# Reading side-chain substitutions in a minibinder against a Thiothrix phosphatase

The target is a phosphatase from Thiothrix sp., or possibly one domain of it: MTVEHPTWSMPVRDNGAEIIMMPCPGTKEIDLESTITQLKGQGVTAILSMMADEEMKNLNAENLSEVCKQNDIQWFNMETDDHKVPGEKALSEWNQYKDKLVSVISQGNTVAVHCKGGTGRTGVGVAMLLLELGRNGDQAIADVQALKPGAFKSELTVKFIKDRADNL

The starting design is an 83-residue minibinder: QARRRRRLVRRYALYIARYYAGIALLNQLFPDDDDDDDDPRPGETPAERRRRRARQRLKWAINAFFQRRFRPRRREYKRLLRQ

Modelled complex:
Amino acid sequence: MTVEHPTWSMPVRDNGAEIIMMPCPGTKEIDLESTITQLKGQGVTAILSMMADEEMKNLNAENLSEVCKQNDIQWFNMETDDHKVPGEKALSEWNQYKDKLVSVISQGNTVAVHCKGGTGRTGVGVAMLLLELGRNGDQAIADVQALKPGAFKSELTVKFIKDRADNL
Amino acid sequence: QARRRRRLVRRYALYIARYYAGIALLNQLFPDDDDDDDDPRPGETPAERRRRRARQRLKWAINAFFQRRFRPRRREYKRLLRQ
């Protein structure tokens, strides 16, 4: 039995690019630095957190940005309260870095997305990236649910992605 | 050569189909997939919590084995598809 951070890979392009869904680094079977080493070996070059800064501090994950920097991994946070969707401030910041995430995928590399548990808010973040990659709202939701059937069980999250897809 | 690349892309698509078939089986075996947390649930006994956590860890172990099995093939396709 191998002890590692649980990850679910989503192949997204025929250049080998992937999106990974996972729970918060350092909060499961291995520590934060070991998690980032594992992710780097899996081809991750960017991480998108879907968590409030206070929430990450309470889970002892506040050093994630520094560990990413030390490992040449870009780090972004779309701060989202548990059981909610990103607010206007988070979306404004997303508009400033989303093209960097698309570039990772275009280069054939991997983006990892996480929240606390790796399903609800993570699913929203993954779907947002899939919309930027050209998938429609229904397909983005289906692609997430193929990995994590528990995602998009809230009407709030479904409406958020469908409304967003309609306005792109 | 276009014919060679078309065959590679087709093989990659078949590999992806097999991958998602495995994911679907894992989700059928472990259908109870809320956000992972260690906190006790309302009304949950210590024994019930231990069983729930053991099931979660078993799912993680099986998924880890499954993901590791596919990583070398995925890396190889990544290399070939970029050429």

Every structure here is computed rather than measured, and each effect on binding is a call based on how a model judges the interface.

The site spans the target's strand residues W8, S9, P11 and E18, the loop from D14 to G16, and a basic patch formed by K28 and K148. In the starting design, the binder's first helix lies against target S9, P11 and L147. An aspartate-rich binder loop reaches target K148, G117 and T119. The second helix runs from target E29 past W8 and E4 to E18 and the D14 loop.

Each trial makes substitutions in the binder, starting from the best design so far.

## Trial 1: L81Q

Is the L81Q variant predicted to bind the target better than the starting design? No, it is on par.

Binder L81, near the end of the second helix, rests against target D14 and N15. Glutamine keeps the contact with D14 and gives up N15. Either a greasy or a polar side chain seems acceptable beside this polar loop. The starting design stays in place.

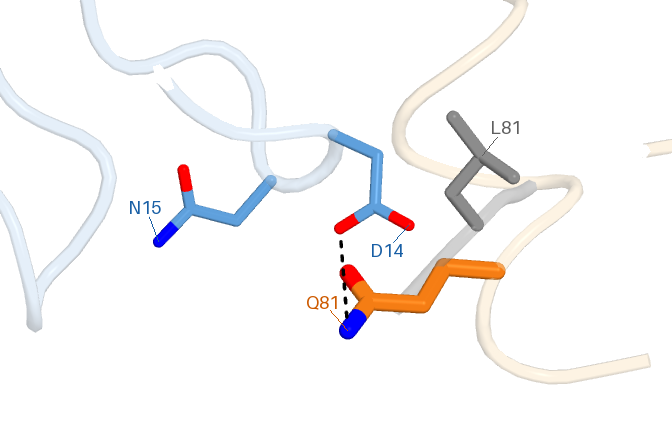
L81Q beside target D14 and N15, with the old side chain in gray, the new one in orange and target residues in blue. In every panel, a dashed line is a polar contact in that particular model; the text goes by what most predictions agree on, which may be fewer bonds.

## Trial 2: R74H+L81Y

Does R74H+L81Y impair binding? No, predicted binding is left intact.

In the second helix, binder R74 forms a salt bridge with target E18. Histidine hydrogen-bonds to E18 instead and also lies against target P11 and G16. Tyrosine at 81 touches target D14 but not N15. The new contacts may offset the lost charge pairing, though the two effects cannot be separated. Neither substitution is kept.

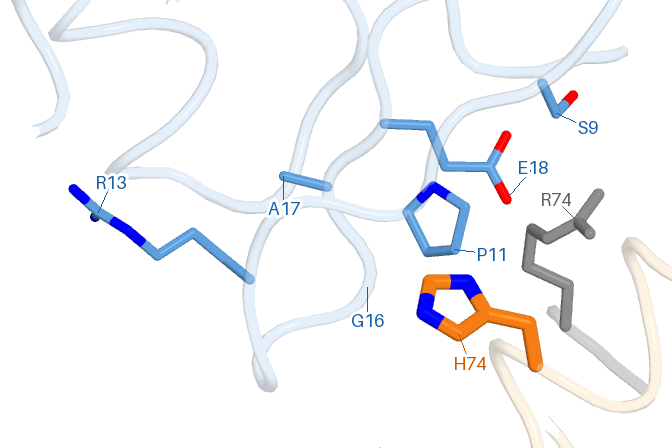
R74H with target P11, G16 and E18.

## Trial 3: N63I

How should the N63I variant be ranked against the best design so far? It is level in predicted binding.

Binder N63, in the second helix, hydrogen-bonds to the backbone of target T7 and sits against target W8. Isoleucine cannot make that bond but still meets the tryptophan ring, which suggests that the bond is dispensable. N63 stays.

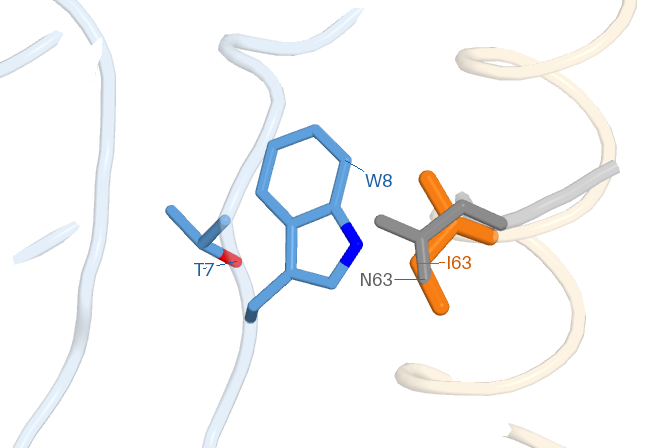
N63I next to target T7 and W8.

## Trial 4: R74K

Is the R74K variant an improvement? No, it is expected to bind about as well as the best design so far.

Lysine preserves the salt bridge with target E18, although it loses the arginine's close packing against that residue. Either positive side chain appears to suit this glutamate. The starting design remains the best so far.

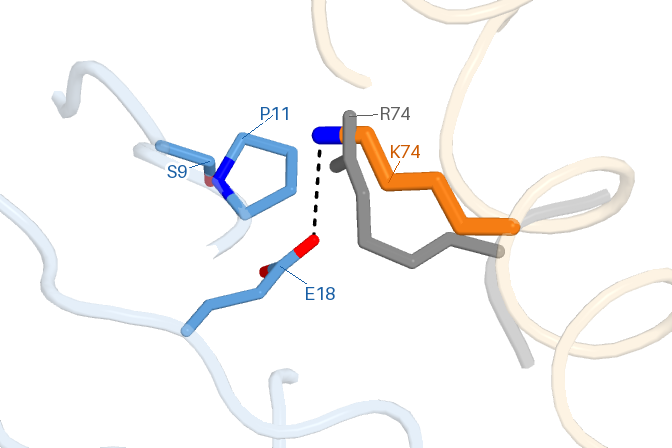
R74K with target S9, P11 and E18.

## Trial 5: D36Y+A61K

Does D36Y+A61K weaken binding? No, the prediction is essentially unchanged.

Binder D36, in the acidic loop, only grazes target K28, whereas tyrosine lies against both K28 and P6. In the second helix, lysine at 61 touches target M1 just as alanine does. The extra bulk fits without any apparent benefit, and the pair is dropped.

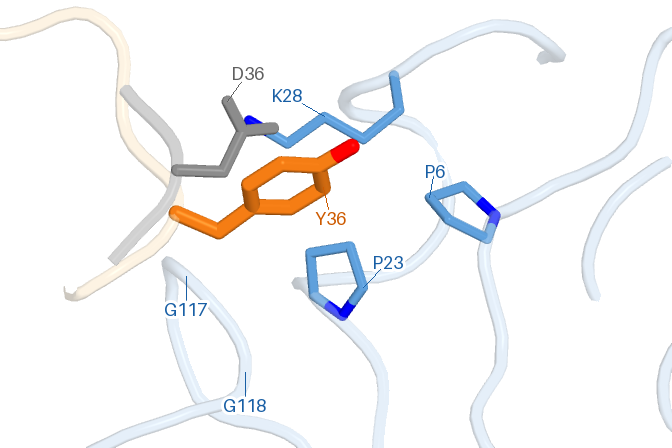
D36Y among target P6, P23, K28 and G117.

## Trial 6: D36E+R71K

Where does D36E+R71K rank against the best design so far? The two are level in modelled binding.

The longer glutamate at 36 reaches target P23 and G117, forms a salt bridge with K148, and hydrogen-bonds to K28 through its own backbone. In the second helix, however, lysine at 71 loses the arginine's salt bridge with target E4 and its hydrogen bond to Q42. A gain in the loop may be cancelling a loss in the helix. Neither substitution is carried forward.

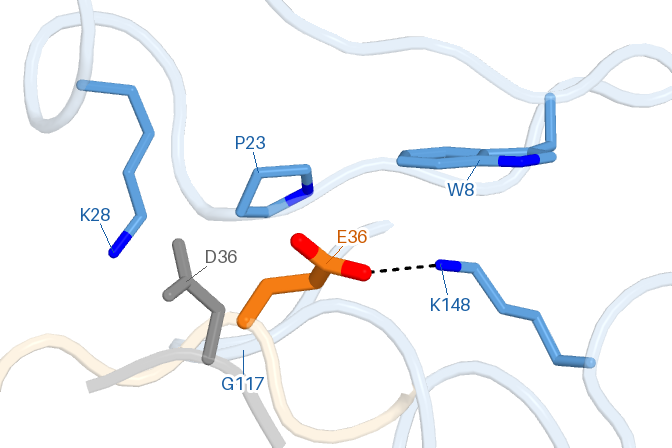
D36E with target P23, K28, G117 and K148.

## Trial 7: Y20L+R74K

Is Y20L+R74K an improvement over the best design so far? Yes, it is predicted to bind better.

Binder Y20, in the first helix, lies against target P11, A146 and L147, while the smaller leucine makes no lasting contact. Lysine at 74 keeps both the packing and the salt bridge with target E18. Elsewhere, new hydrogen bonds join binder N27 to the backbone of target A146, binder Y77 to the backbone of target D14, and the backbone of binder D36 to target K28.

R74K alone is neutral in trial 4, which points to Y20L or to the combination. Removing a bulky ring may let the helices settle more closely, but Y20L is not tested alone. Both substitutions are carried forward.

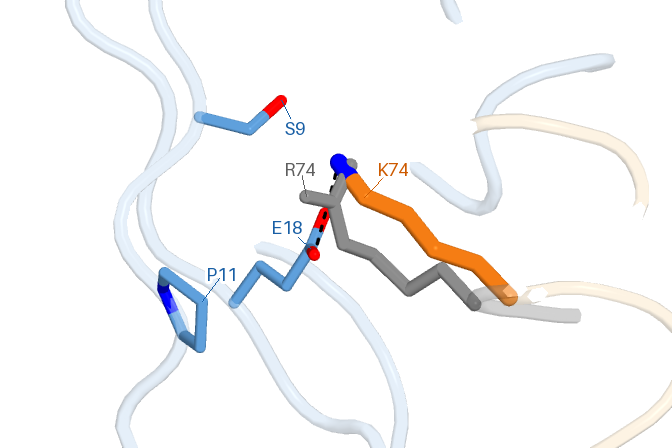
R74K, one substitution of the pair, with target S9, P11 and E18.

## Trial 8: D37Q+N63T

Does D37Q+N63T impair binding? No, computed binding holds steady.

Binder D37, in the loop, only brushes target K28 and K116, so little is lost when glutamine makes no stable contact. Threonine at 63 stays against target W8 but loses the bond to the T7 backbone. Binder Q67 picks up a bond to that backbone, perhaps compensating. The pair is not kept.

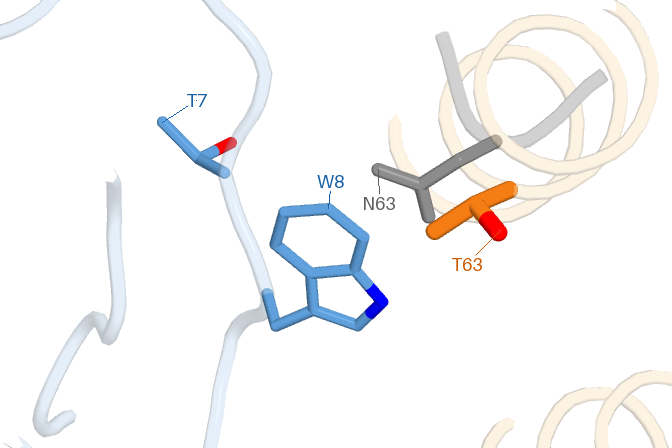
N63T next to target T7 and W8.

## Trial 9: Y77I+L81N

How should Y77I+L81N be ranked? Its predicted binding falls below that of the best design so far.

Binder Y77, in the second helix, lies against target D14 and G16 and hydrogen-bonds to the D14 backbone. Isoleucine is shorter, has no hydroxyl and hardly reaches D14. Asparagine at 81 loses the leucine's contact with target N15. The end of the helix plausibly loses its hold on this loop, though neither substitution can be blamed alone. Both are discarded.

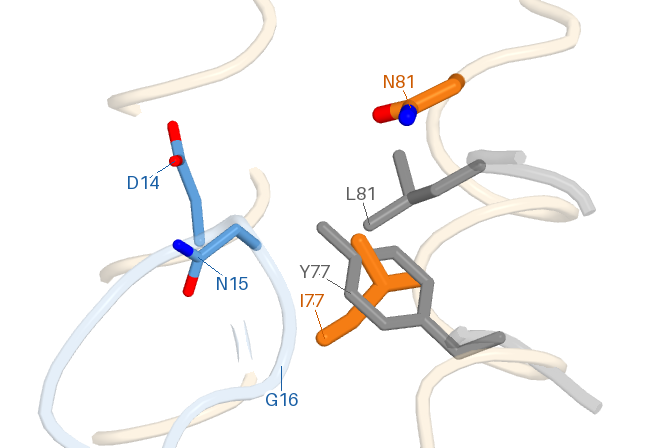
Y77I+L81N facing target D14, N15 and G16.

## Trial 10: D39E+N63M

Does D39E+N63M improve on the best design so far? No, it is predicted to be on par.

Binder D39, in the loop, is only just in reach of target K116, and glutamate finds no regular partner. Methionine at 63 keeps the contact with target W8, while binder Q67 again takes over bonding to the T7 backbone. Like isoleucine and threonine, methionine seems an adequate neighbour for the ring. Neither substitution is adopted.

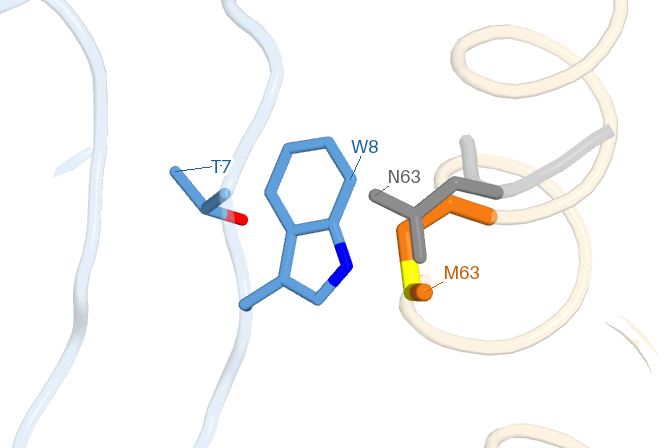
N63M beside target T7 and W8.

## Trial 11: I16M

Does I16M harm binding? No, it is expected to leave binding intact.

Binder I16, in the first helix, rests on target P11, and methionine does the same, as suits a nonpolar proline ring. Nearby, binder Y77 loses its contacts with target D14, while binder K78 gains a salt bridge with target E18 and binder L20 reaches P11. These shifts appear to balance, and I16 stays.

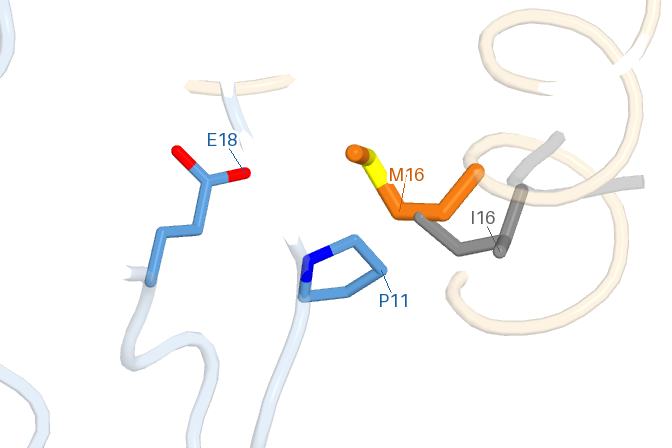
I16M with target P11 and E18.

## Trial 12: K78W

Where does the K78W variant stand against the best design so far? It ranks below it in predicted binding.

Binder K78, in the second helix, touches target G16 and hydrogen-bonds to the backbone of target G108. Tryptophan spreads over D14, N15 and G16 but loses that bond, and binder V9 and Y77 both lose contact with D14. The large ring probably crowds its neighbours off the loop. Since trial 11 tolerates losing the Y77 contacts, that loss is unlikely to be the whole explanation. K78 stays.

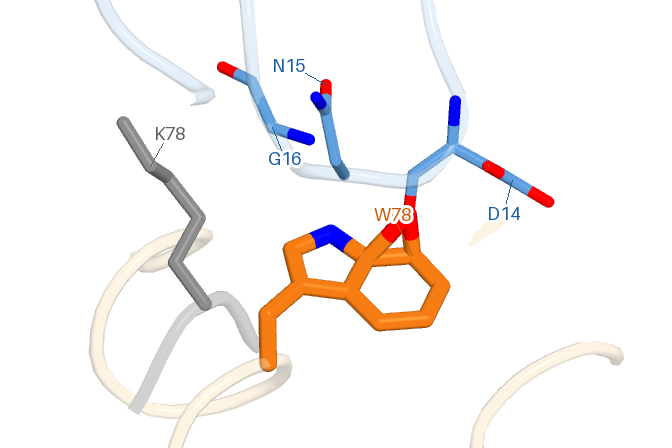
K78W against target D14, N15 and G16.

## Trial 13: V9N+L81Y

Is V9N+L81Y an improvement? No, the prediction makes it a step backward.

Binder V9, in the first helix, sits against target D14, which asparagine scarcely touches. Tyrosine at 81 keeps the contact with target N15 and adds packing and a hydrogen bond with D14. L81Y is tolerated in trial 2, so suspicion falls on V9N, but that earlier variant differs at other positions and cannot settle the matter. The pair is dropped.

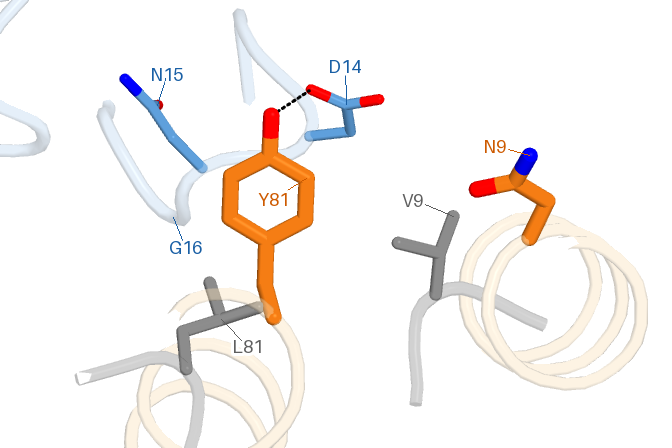
V9N+L81Y around target D14, N15 and G16.

## Trial 14: Q67E

Does Q67E impair binding? No, modelled binding is about the same.

Binder Q67, in the second helix, makes only glancing contact with target T7, W8 and S9. Glutamate lies against T7 and W8 and accepts hydrogen bonds from the side chain and backbone of S9. Meanwhile, binder D36 loses its backbone bond to target K28. That loss, or the cost of stripping water from a charge, may cancel the gain. Q67 stays.

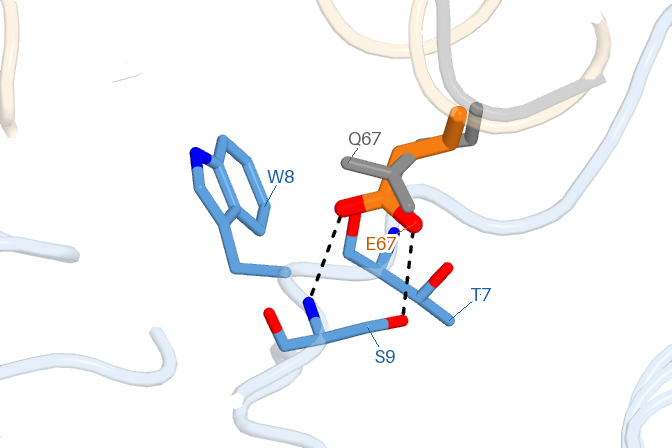
Q67E with target T7, W8 and S9.

## Trial 15: R18D

How should the R18D variant be ranked against the best design so far? It ranks above it in predicted binding.

Binder position 18, in the first helix, has no lasting target contact as either arginine or aspartate, so direct contacts do not explain the result. Elsewhere, binder I23 gains contact with target W8, binder D37 forms a salt bridge with target K116, and binder D38 settles against target K28. Reversing a charge in this arginine-rich binder may change how its helices and loop sit. R18D is carried forward.

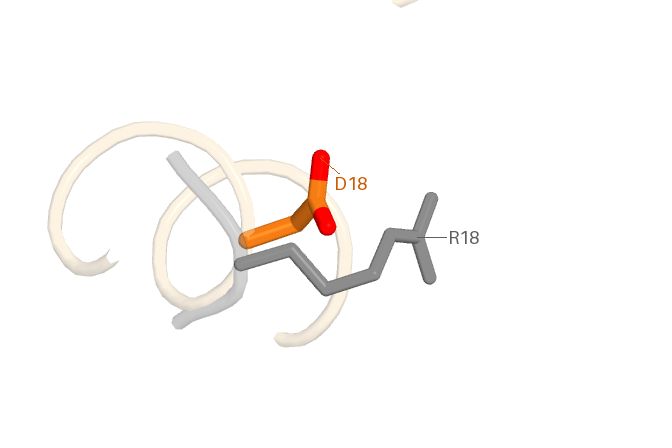
R18D, with no target residue close enough to be drawn.

## Trial 16: D38N

Is the D38N variant an improvement over the best design so far? No, its computed binding is on par.

Binder D38, in the loop, lies against target K28 and forms a salt bridge with it. Asparagine hydrogen-bonds to K28 and to the backbone of target T27 instead. Neutral polar contacts can apparently stand in for this charge pair. D38 stays.

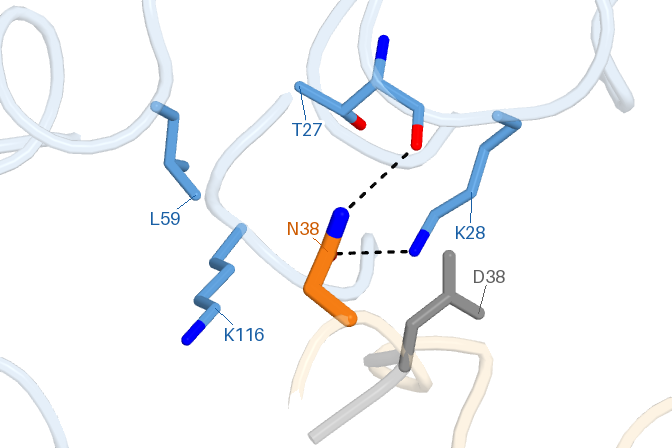
D38N with target T27, K28 and K116.

## The best design overall

The best design carries R18D+Y20L+R74K: QARRRRRLVRRYALYIADYLAGIALLNQLFPDDDDDDDDPRPGETPAERRRRRARQRLKWAINAFFQRRFRPRKREYKRLLRQ

It is predicted to bind far better than the starting design, and its interface is modelled with confidence.

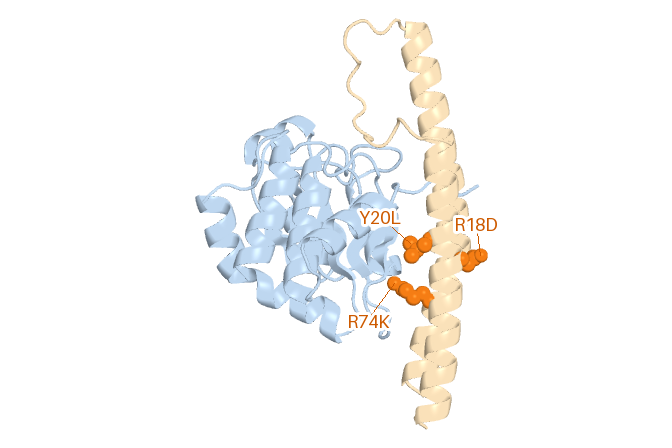
The whole final complex, with the target in pale blue, the binder in pale orange and the side chains that differ from the start as orange spheres.

## What this target wants from a binder

Along the first helix, the predictions favor nonpolar side chains: isoleucine or methionine at 16 on target P11, and I23 against target W8 and L147. Binder Y19 and N27 add hydrogen bonds to the target backbone. Leucine at 20, together with K74, and aspartate at 18 are favored even though neither position holds a steady target contact.

The modelled interface pairs the acidic binder loop with target K28, K116 and K148, although individual aspartates are replaceable. In the second helix, binder R57, R68, R71 and K74 meet target E29, E4 and E18, and W60 lies against target P6, K28 and E29. Position 63 accepts polar or nonpolar side chains that stay against target W8.

The target's loop from D14 to G16 looks the least forgiving, since every variant predicted to bind worse alters a residue facing it. The predictions favor keeping binder V9, Y77 and K78 there, with some latitude at 81, and avoiding tryptophan at 78 and the pairs Y77I+L81N and V9N+L81Y.